# Reshaping a minibinder against a NIPSNAP domain protein

We began with a helical minibinder of 84 residues, which laid its first two helices across helices and strands of a bacterial NIPSNAP domain-containing protein.

The target: MILVREVFQLKVGKAKEAKALYHEASAIAKKYSMPEGRALTDLTGAYYTFVWENTYPSLAEWEKGMSDPRGAEEWGAWYQKFAPLLDGGHREIFSIVE

The starting binder: SARRRARIRVAIADLRFAERGVDGGIAFLLMLDNDVGRERRREHGLPELVEEARAAGALDDPDFRRRFRRALRKVLDELEEELQ

Co-folded model of the target and the binder:
Amino acid sequence: MILVREVFQLKVGKAKEAKALYHEASAIAKKYSMPEGRALTDLTGAYYTFVWENTYPSLAEWEKGMSDPRGAEEWGAWYQKFAPLLDGGHREIFSIVE
Amino acid sequence: SARRRARIRVAIADLRFAERGVDGGIAFLLMLDNDVGRERRREHGLPELVEEARAAGALDDPDFRRRFRRALRKVLDELEEELQ
């Protein structure tokens, strides 16, 4: 089992828009039977932190999802809307301890 | 090492995703950072190419898109070879 966590730093005042776009992204994932995961925001720590994370059985299953050509146009359009809300971001991938 | 191989696999997956949709792919690569993929993209001048095109309003220009895909493919080929 792995946890794939994408950590975004939002521009000040963009949290409402980011949440709306997260729900758009969740709808795309549902349409193509992809994992919807969950979104998290800072309760403490760096202000305007937006996290989206999913678990997968293995790195290979994550890779298979990334290589799926279905929805590529919709995901691309989504990223074009989401990226301007950000100051930056990074991805962390963990092995889940059994 | 198994850890470096995993980082290379992640970088390959990101680049293949970006290769399918140039506009969305550019935004995706600029948003997320992967230390192996980042260094290879910098070695091939991808950040500079994108910034020049953005500043000139040329992200839709066919010459830019061809150059972007060409550079992206070179990075992919190097990472795929390293994995083998």
């Amino acid at each position: 089992m792995i946890l794939v966590r994408e950590v975004f730093q939002l521009k000040v005042g963009k949290a409402k828009e980011a949440k709306a776009l997260y729900h758009e992204a969740s709808a795309i994932a549902k349409k193509y039977s992809m994992p919807e995961g969950r979104a998290l925001t800072d309760l403490t720590g760096a202000y305007y932190t937006f996290v989206w994370e999913n678990t997968y059985p293995s790195l290979a299953e994550w890779e298979k999802g990334m290589s799926d050509p279905r929805g590529a146009e919709e995901w691309g359009a989504w990223y074009q809307k989401f990226a301007p809300l950000l100051d930056g971001g990074h991805r962390e991938i963990f092995s889940i301890v059994e | 090492s198994a850890r470096r191989r995993a980082r290379i696999r992640v970088a390959i997956a990101d680049l293949r995703f970006a290769e399918r949709g140039v506009d969305g792919g550019i935004a995706f690569l600029l948003m997320l950072d992967n230390d192996v993929g980042r260094e290879r993209r910098r070695e091939h001048g991808l950040p500079e190419l994108v910034e020049e095109a953005r500043a000139a309003g040329a992200l839709d220009d066919p010459d830019f898109r061809r150059r972007f895909r060409r550079a992206l493919r070179k990075v992919l080929d190097e990472l795929e070879e390293e994995l083998q």

The binder's first helix rested against target L59, W62 and M66, with salt bridges to target E63 and R91. Its second helix covered target F8 and Y79. All structures and binding outcomes here were computed, not measured. Each step mutated the best design so far, which we call the reference.

## R9->A/D14->S

Predicted binding by the R9->A/D14->S variant fell far below that of the reference. Binder R9 had paired with target E63, and binder D14 with target R91. Small neutral side chains could supply neither salt bridge, and no reliable pose emerged. Either loss could have been responsible.

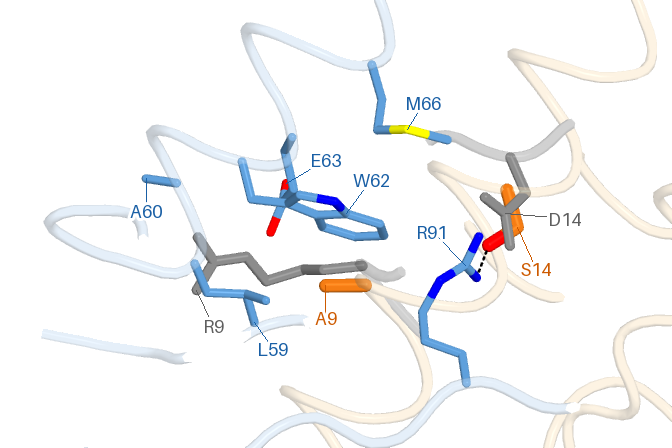
R9->A/D14->S near target L59, E63 and R91, with old side chains gray, new ones orange and target residues blue. In every panel, a dashed line is a polar contact in that particular model; the discussion ignores those that don't recur across predictions.

## R9->I/D23->H

Engineered into the reference, R9->I/D23->H greatly loosened predicted binding. The binder's placement became uncertain. Binder D23 had only grazed target Q80, so suspicion fell on position 9, where isoleucine offered hydrophobic bulk but no charge to meet target E63.

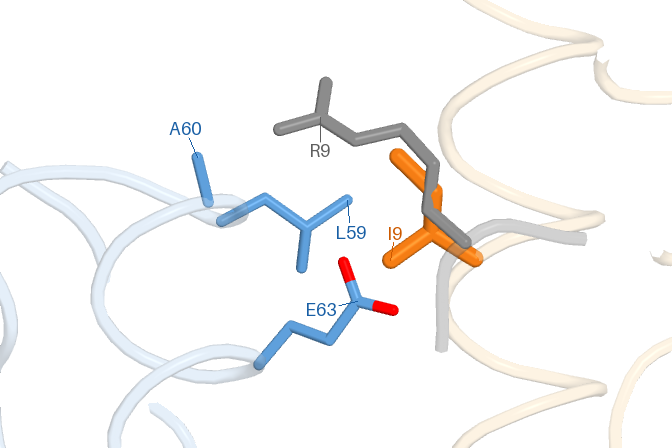
R9->I beside target L59, A60 and E63.

## A6->K/R9->N

Swapped into the reference, A6->K/R9->N severely impaired modelled binding. No dependable pose remained. Asparagine was short and neutral, and a lysine at binder position 6, previously just brushing target L59, apparently could not replace the arginine's bridge to target E63.

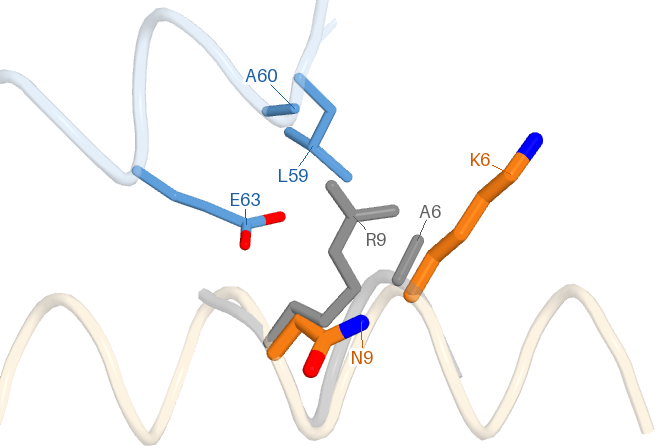
A6->K/R9->N near target L59, A60 and E63.

## V10->A/D23->V

Computed binding by the V10->A/D23->V variant resembled that of the reference. The smaller binder A10 kept target W62 but lost target I93, while binder V23 settled against target Q80. The loss and gain may have cancelled, or both may have mattered little.

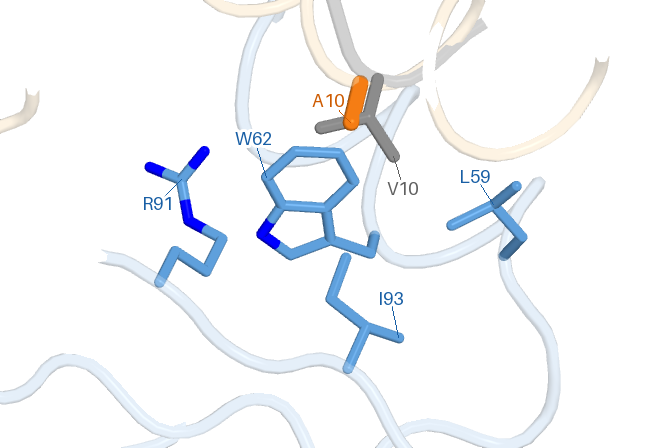
V10->A among target L59, W62, R91 and I93.

## A13->G/D33->E

Built into the reference, A13->G/D33->E weakened predicted binding. Binder A13 had nestled against target W62 and M66, which glycine hardly reached. Binder position 33 stayed peripheral, and binder M31 lost target F82. Removing a methyl group plausibly cost both packing and helix stability, though glycine was not tested alone.

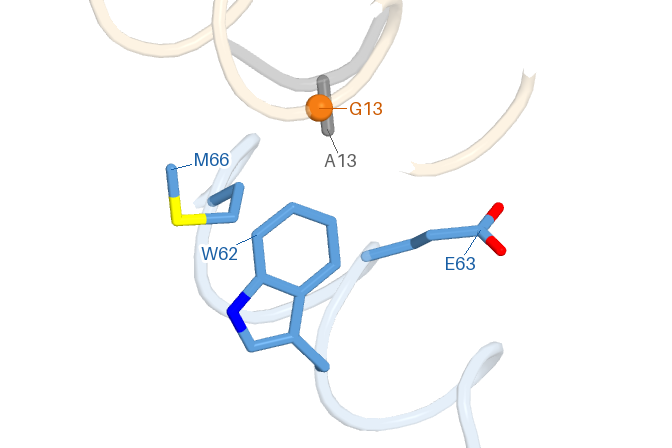
A13->G opposite target W62, E63 and M66.

## A6->I/M31->E/L32->I

Introducing A6->I/M31->E/L32->I sharply reduced expected binding. Binder M31 had occupied a hydrophobic patch formed by target F8, Y79, F82, A83 and L86, with binder L32 against target H90. The variant could not be placed reliably. Burying a charge in that patch was the likeliest problem among the three mutations.

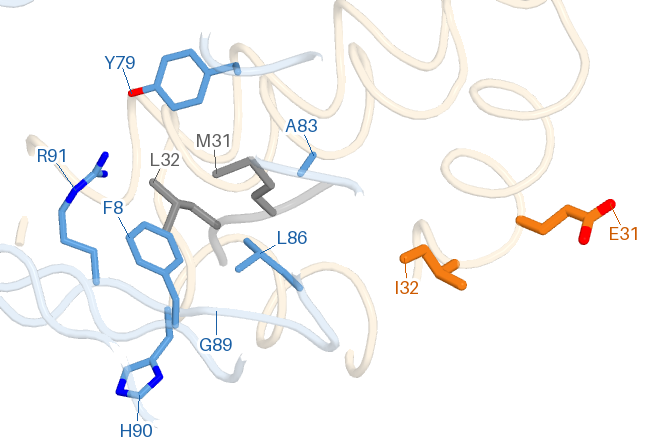
M31->E/L32->I, laid onto the earlier design's pose, near target F8, Y79, L86 and H90.

## R20->K/L32->F

The R20->K/L32->F variant roughly matched the reference in predicted binding. Binder K20 kept the hydrogen bond to the target's M66 backbone and added one to its D68 backbone. Binder F32 retained target H90 and reached target E6 and F8. The extra contacts brought no evident benefit.

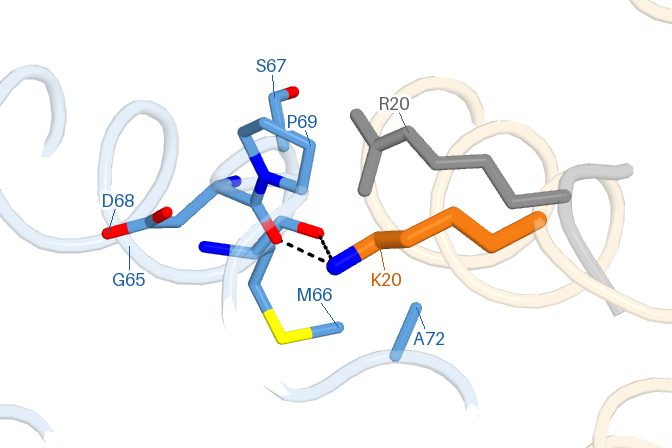
R20->K alongside target M66, S67, D68 and A72.

## F28->W/L32->V

Placed in the reference, F28->W/L32->V preserved modelled binding. Yet binder W28 lost target M66 and only skimmed target Y79, binder V32 left target H90, and binder M31 lost target Y79 and F82. The contacts did not explain this tolerance.

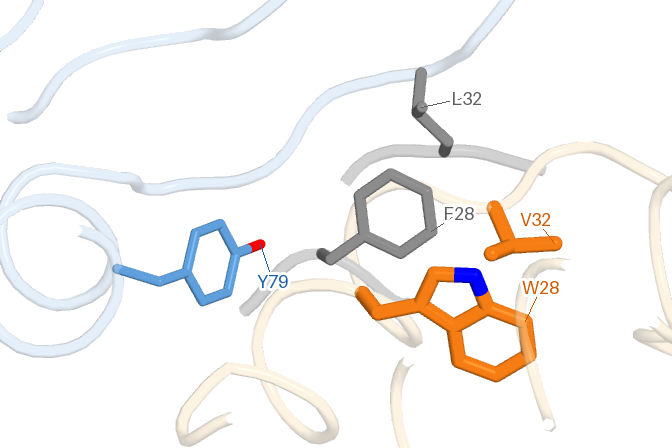
F28->W/L32->V near target Y79, with the old binder laid onto the new pose.

## A6->F/R9->M/D23->N

Swapping in A6->F/R9->M/D23->N badly damaged predicted binding. There was no trustworthy pose to inspect. Methionine could mimic the greasy stem of binder R9 but not its charge, again suggesting a need for the bridge to target E63, although the accompanying mutations may have contributed.

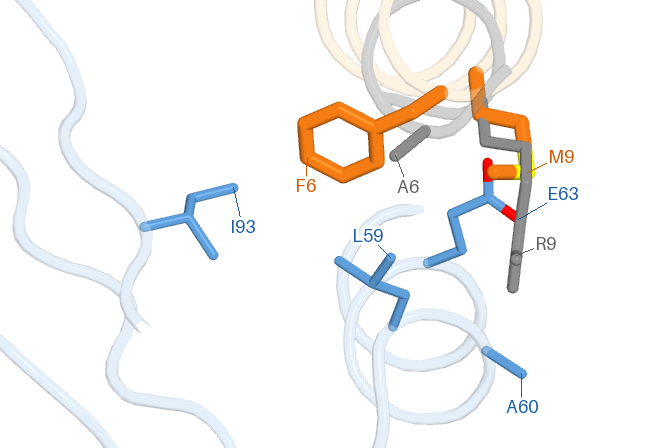
A6->F/R9->M near target L59, E63 and I93.

## F17->Y/G21->D

Predicted binding by the F17->Y/G21->D variant surpassed that of the reference, and both mutations were carried forward. Binder Y17 kept target M66 and Y79 but lost target W75. Binder D21 lightly touched target A72 and G76, where glycine had made no steady contact. These contacts offered little explanation; perhaps replacing glycine steadied the binder's loop.

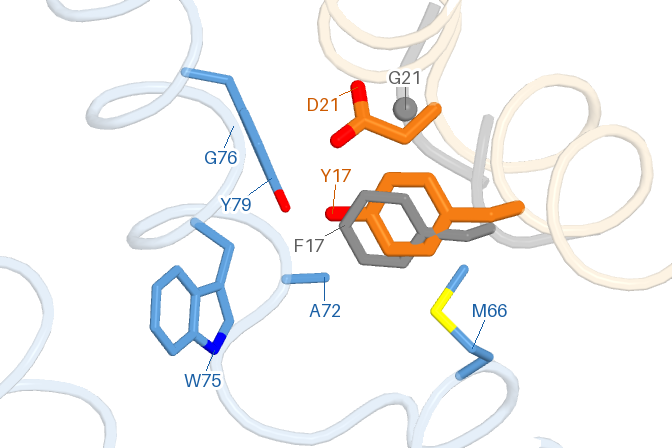
F17->Y/G21->D beside target M66, A72, W75, G76 and Y79.

## D14->K/D21->E

Engineered into the new reference, D14->K/D21->E drastically loosened computed binding. No convincing pose survived. Binder D21 had made only glancing contacts, whereas lysine at binder position 14 put a positive charge where target R91 had found a negative partner. Repulsion was a reasonable suspect.

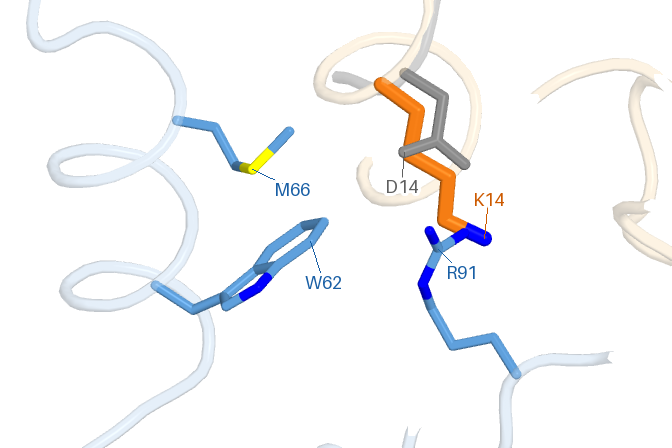
D14->K near target W62, M66 and R91.

## D23->W/M31->Y

Swapped into the reference, D23->W/M31->Y boosted predicted binding, and both mutations stayed. Binder W23 traded a hydrogen bond with target Q80 for packing across target Y79, Q80 and P84. Binder position 31 shifted from target F8 and Y79 to target L86, D87 and G88, with backbone hydrogen bonds to target G89 and H90. Either aromatic ring may have helped by covering more surface.

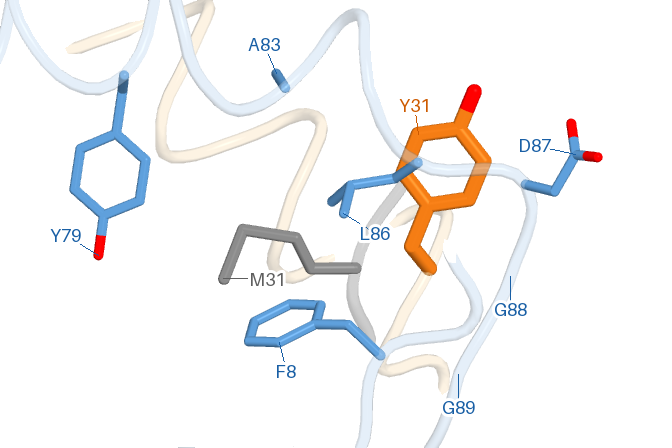
M31->Y among target F8, Y79, L86, D87 and G88.

## D14->W/Y17->W

Modelled binding by the D14->W/Y17->W variant trailed that of the reference. Binder W14 lay against target R91 without a salt bridge, and binder W17 added target W75. Elsewhere, binder F28 lost target M66, and binder Y31 lost target L86 and D87. The bulky rings may have unsettled the wider fit.

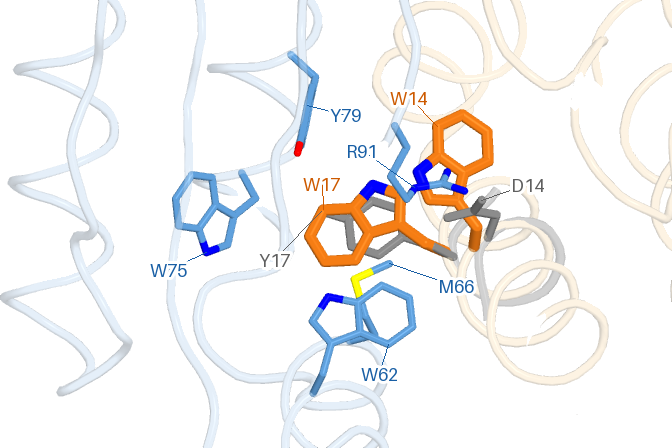
D14->W/Y17->W facing target M66, W75, Y79 and R91.

## D21->L/W23->D/L32->M

Built into the reference, D21->L/W23->D/L32->M greatly weakened expected binding. Binder L21 gained packing along target A72, W75, G76 and Y79. However, binder D23 gave up target Y79 and P84, and binder M32 gave up target G89, H90 and R91. Those losses probably outweighed the gain.

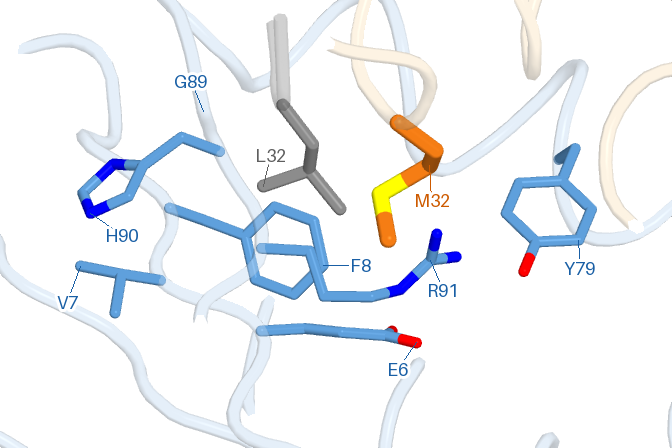
L32->M near target E6, F8, G89, H90 and R91.

## I26->V/L29->V/R41->Y

Introducing I26->V/L29->V/R41->Y improved predicted binding, making this the reference. Binder V26 merely brushed target A83, and binder V29 and Y41 had no steady target contact. Any benefit was probably indirect: binder V10, D21 and Y31 gained packing against target L59, Y79 and G89 respectively, while binder A27 and F28 left target Y79.

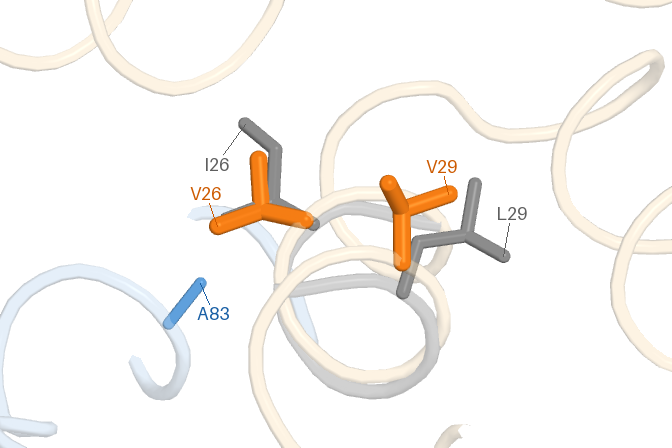
I26->V/L29->V shown with target A83.

## R9->Q/D21->E

Computed binding by the R9->Q/D21->E variant lagged far behind that of the reference. Binder Q9 scarcely reached target L59 and E63, and the salt bridge disappeared. Binder E21 lost target Y79, and binder L32 lost its hold on target R91. The missing arginine fitted the earlier pattern, but D21->E had also featured in a large drop before.

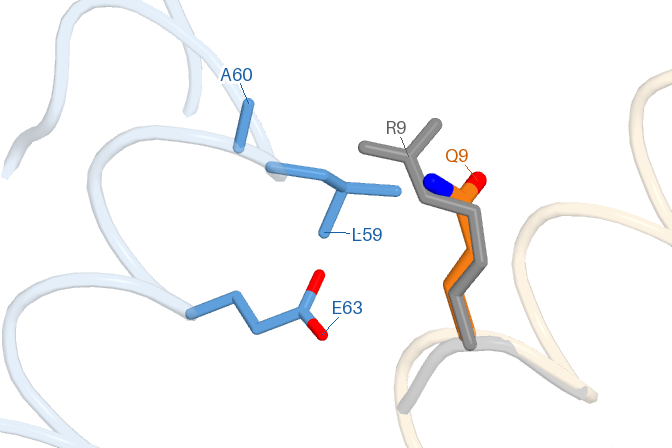
R9->Q beside target L59, A60 and E63.

## What this target wanted

The best design carried F17->Y/G21->D/D23->W/I26->V/L29->V/M31->Y/R41->Y and was predicted to bind far better than the start, with a confidently modelled interface.

Its sequence: SARRRARIRVAIADLRYAERDVWGGVAFVLYLDNDVGRERYREHGLPELVEEARAAGALDDPDFRRRFRRALRKVLDELEEELQ

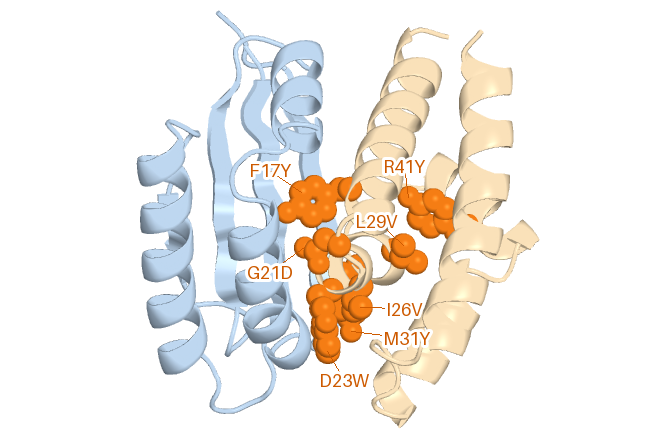
The final complex, with the target pale blue, the binder pale orange and side chains differing from the start as orange spheres.

So what did the predictions favor? First, complementary charges: binder R9 against target E63, and binder D14 against target R91. Every variant replacing either fared worse, although each carried other mutations too. Between those charges, compact binder V10 and A13 met the hydrophobic surface around target W62.

Second, they favored aromatic and hydrophobic coverage: binder Y17 on target M66 and Y79, binder W23 on target Y79, Q80 and P84, binder Y31 along target L86 to G89, and binder L32 by target F8 and H90. Binder D21 also rested on target Y79. The gains came in groups, so no single mutation earned the credit.

Binder positions 10, 20, 28 and 32 tolerated some conservative swaps. The predictions argued against variants that removed either salt bridge, put glycine at binder position 13, or put glutamate at binder position 21 or 31. Extra contacts alone did not guarantee better predicted binding.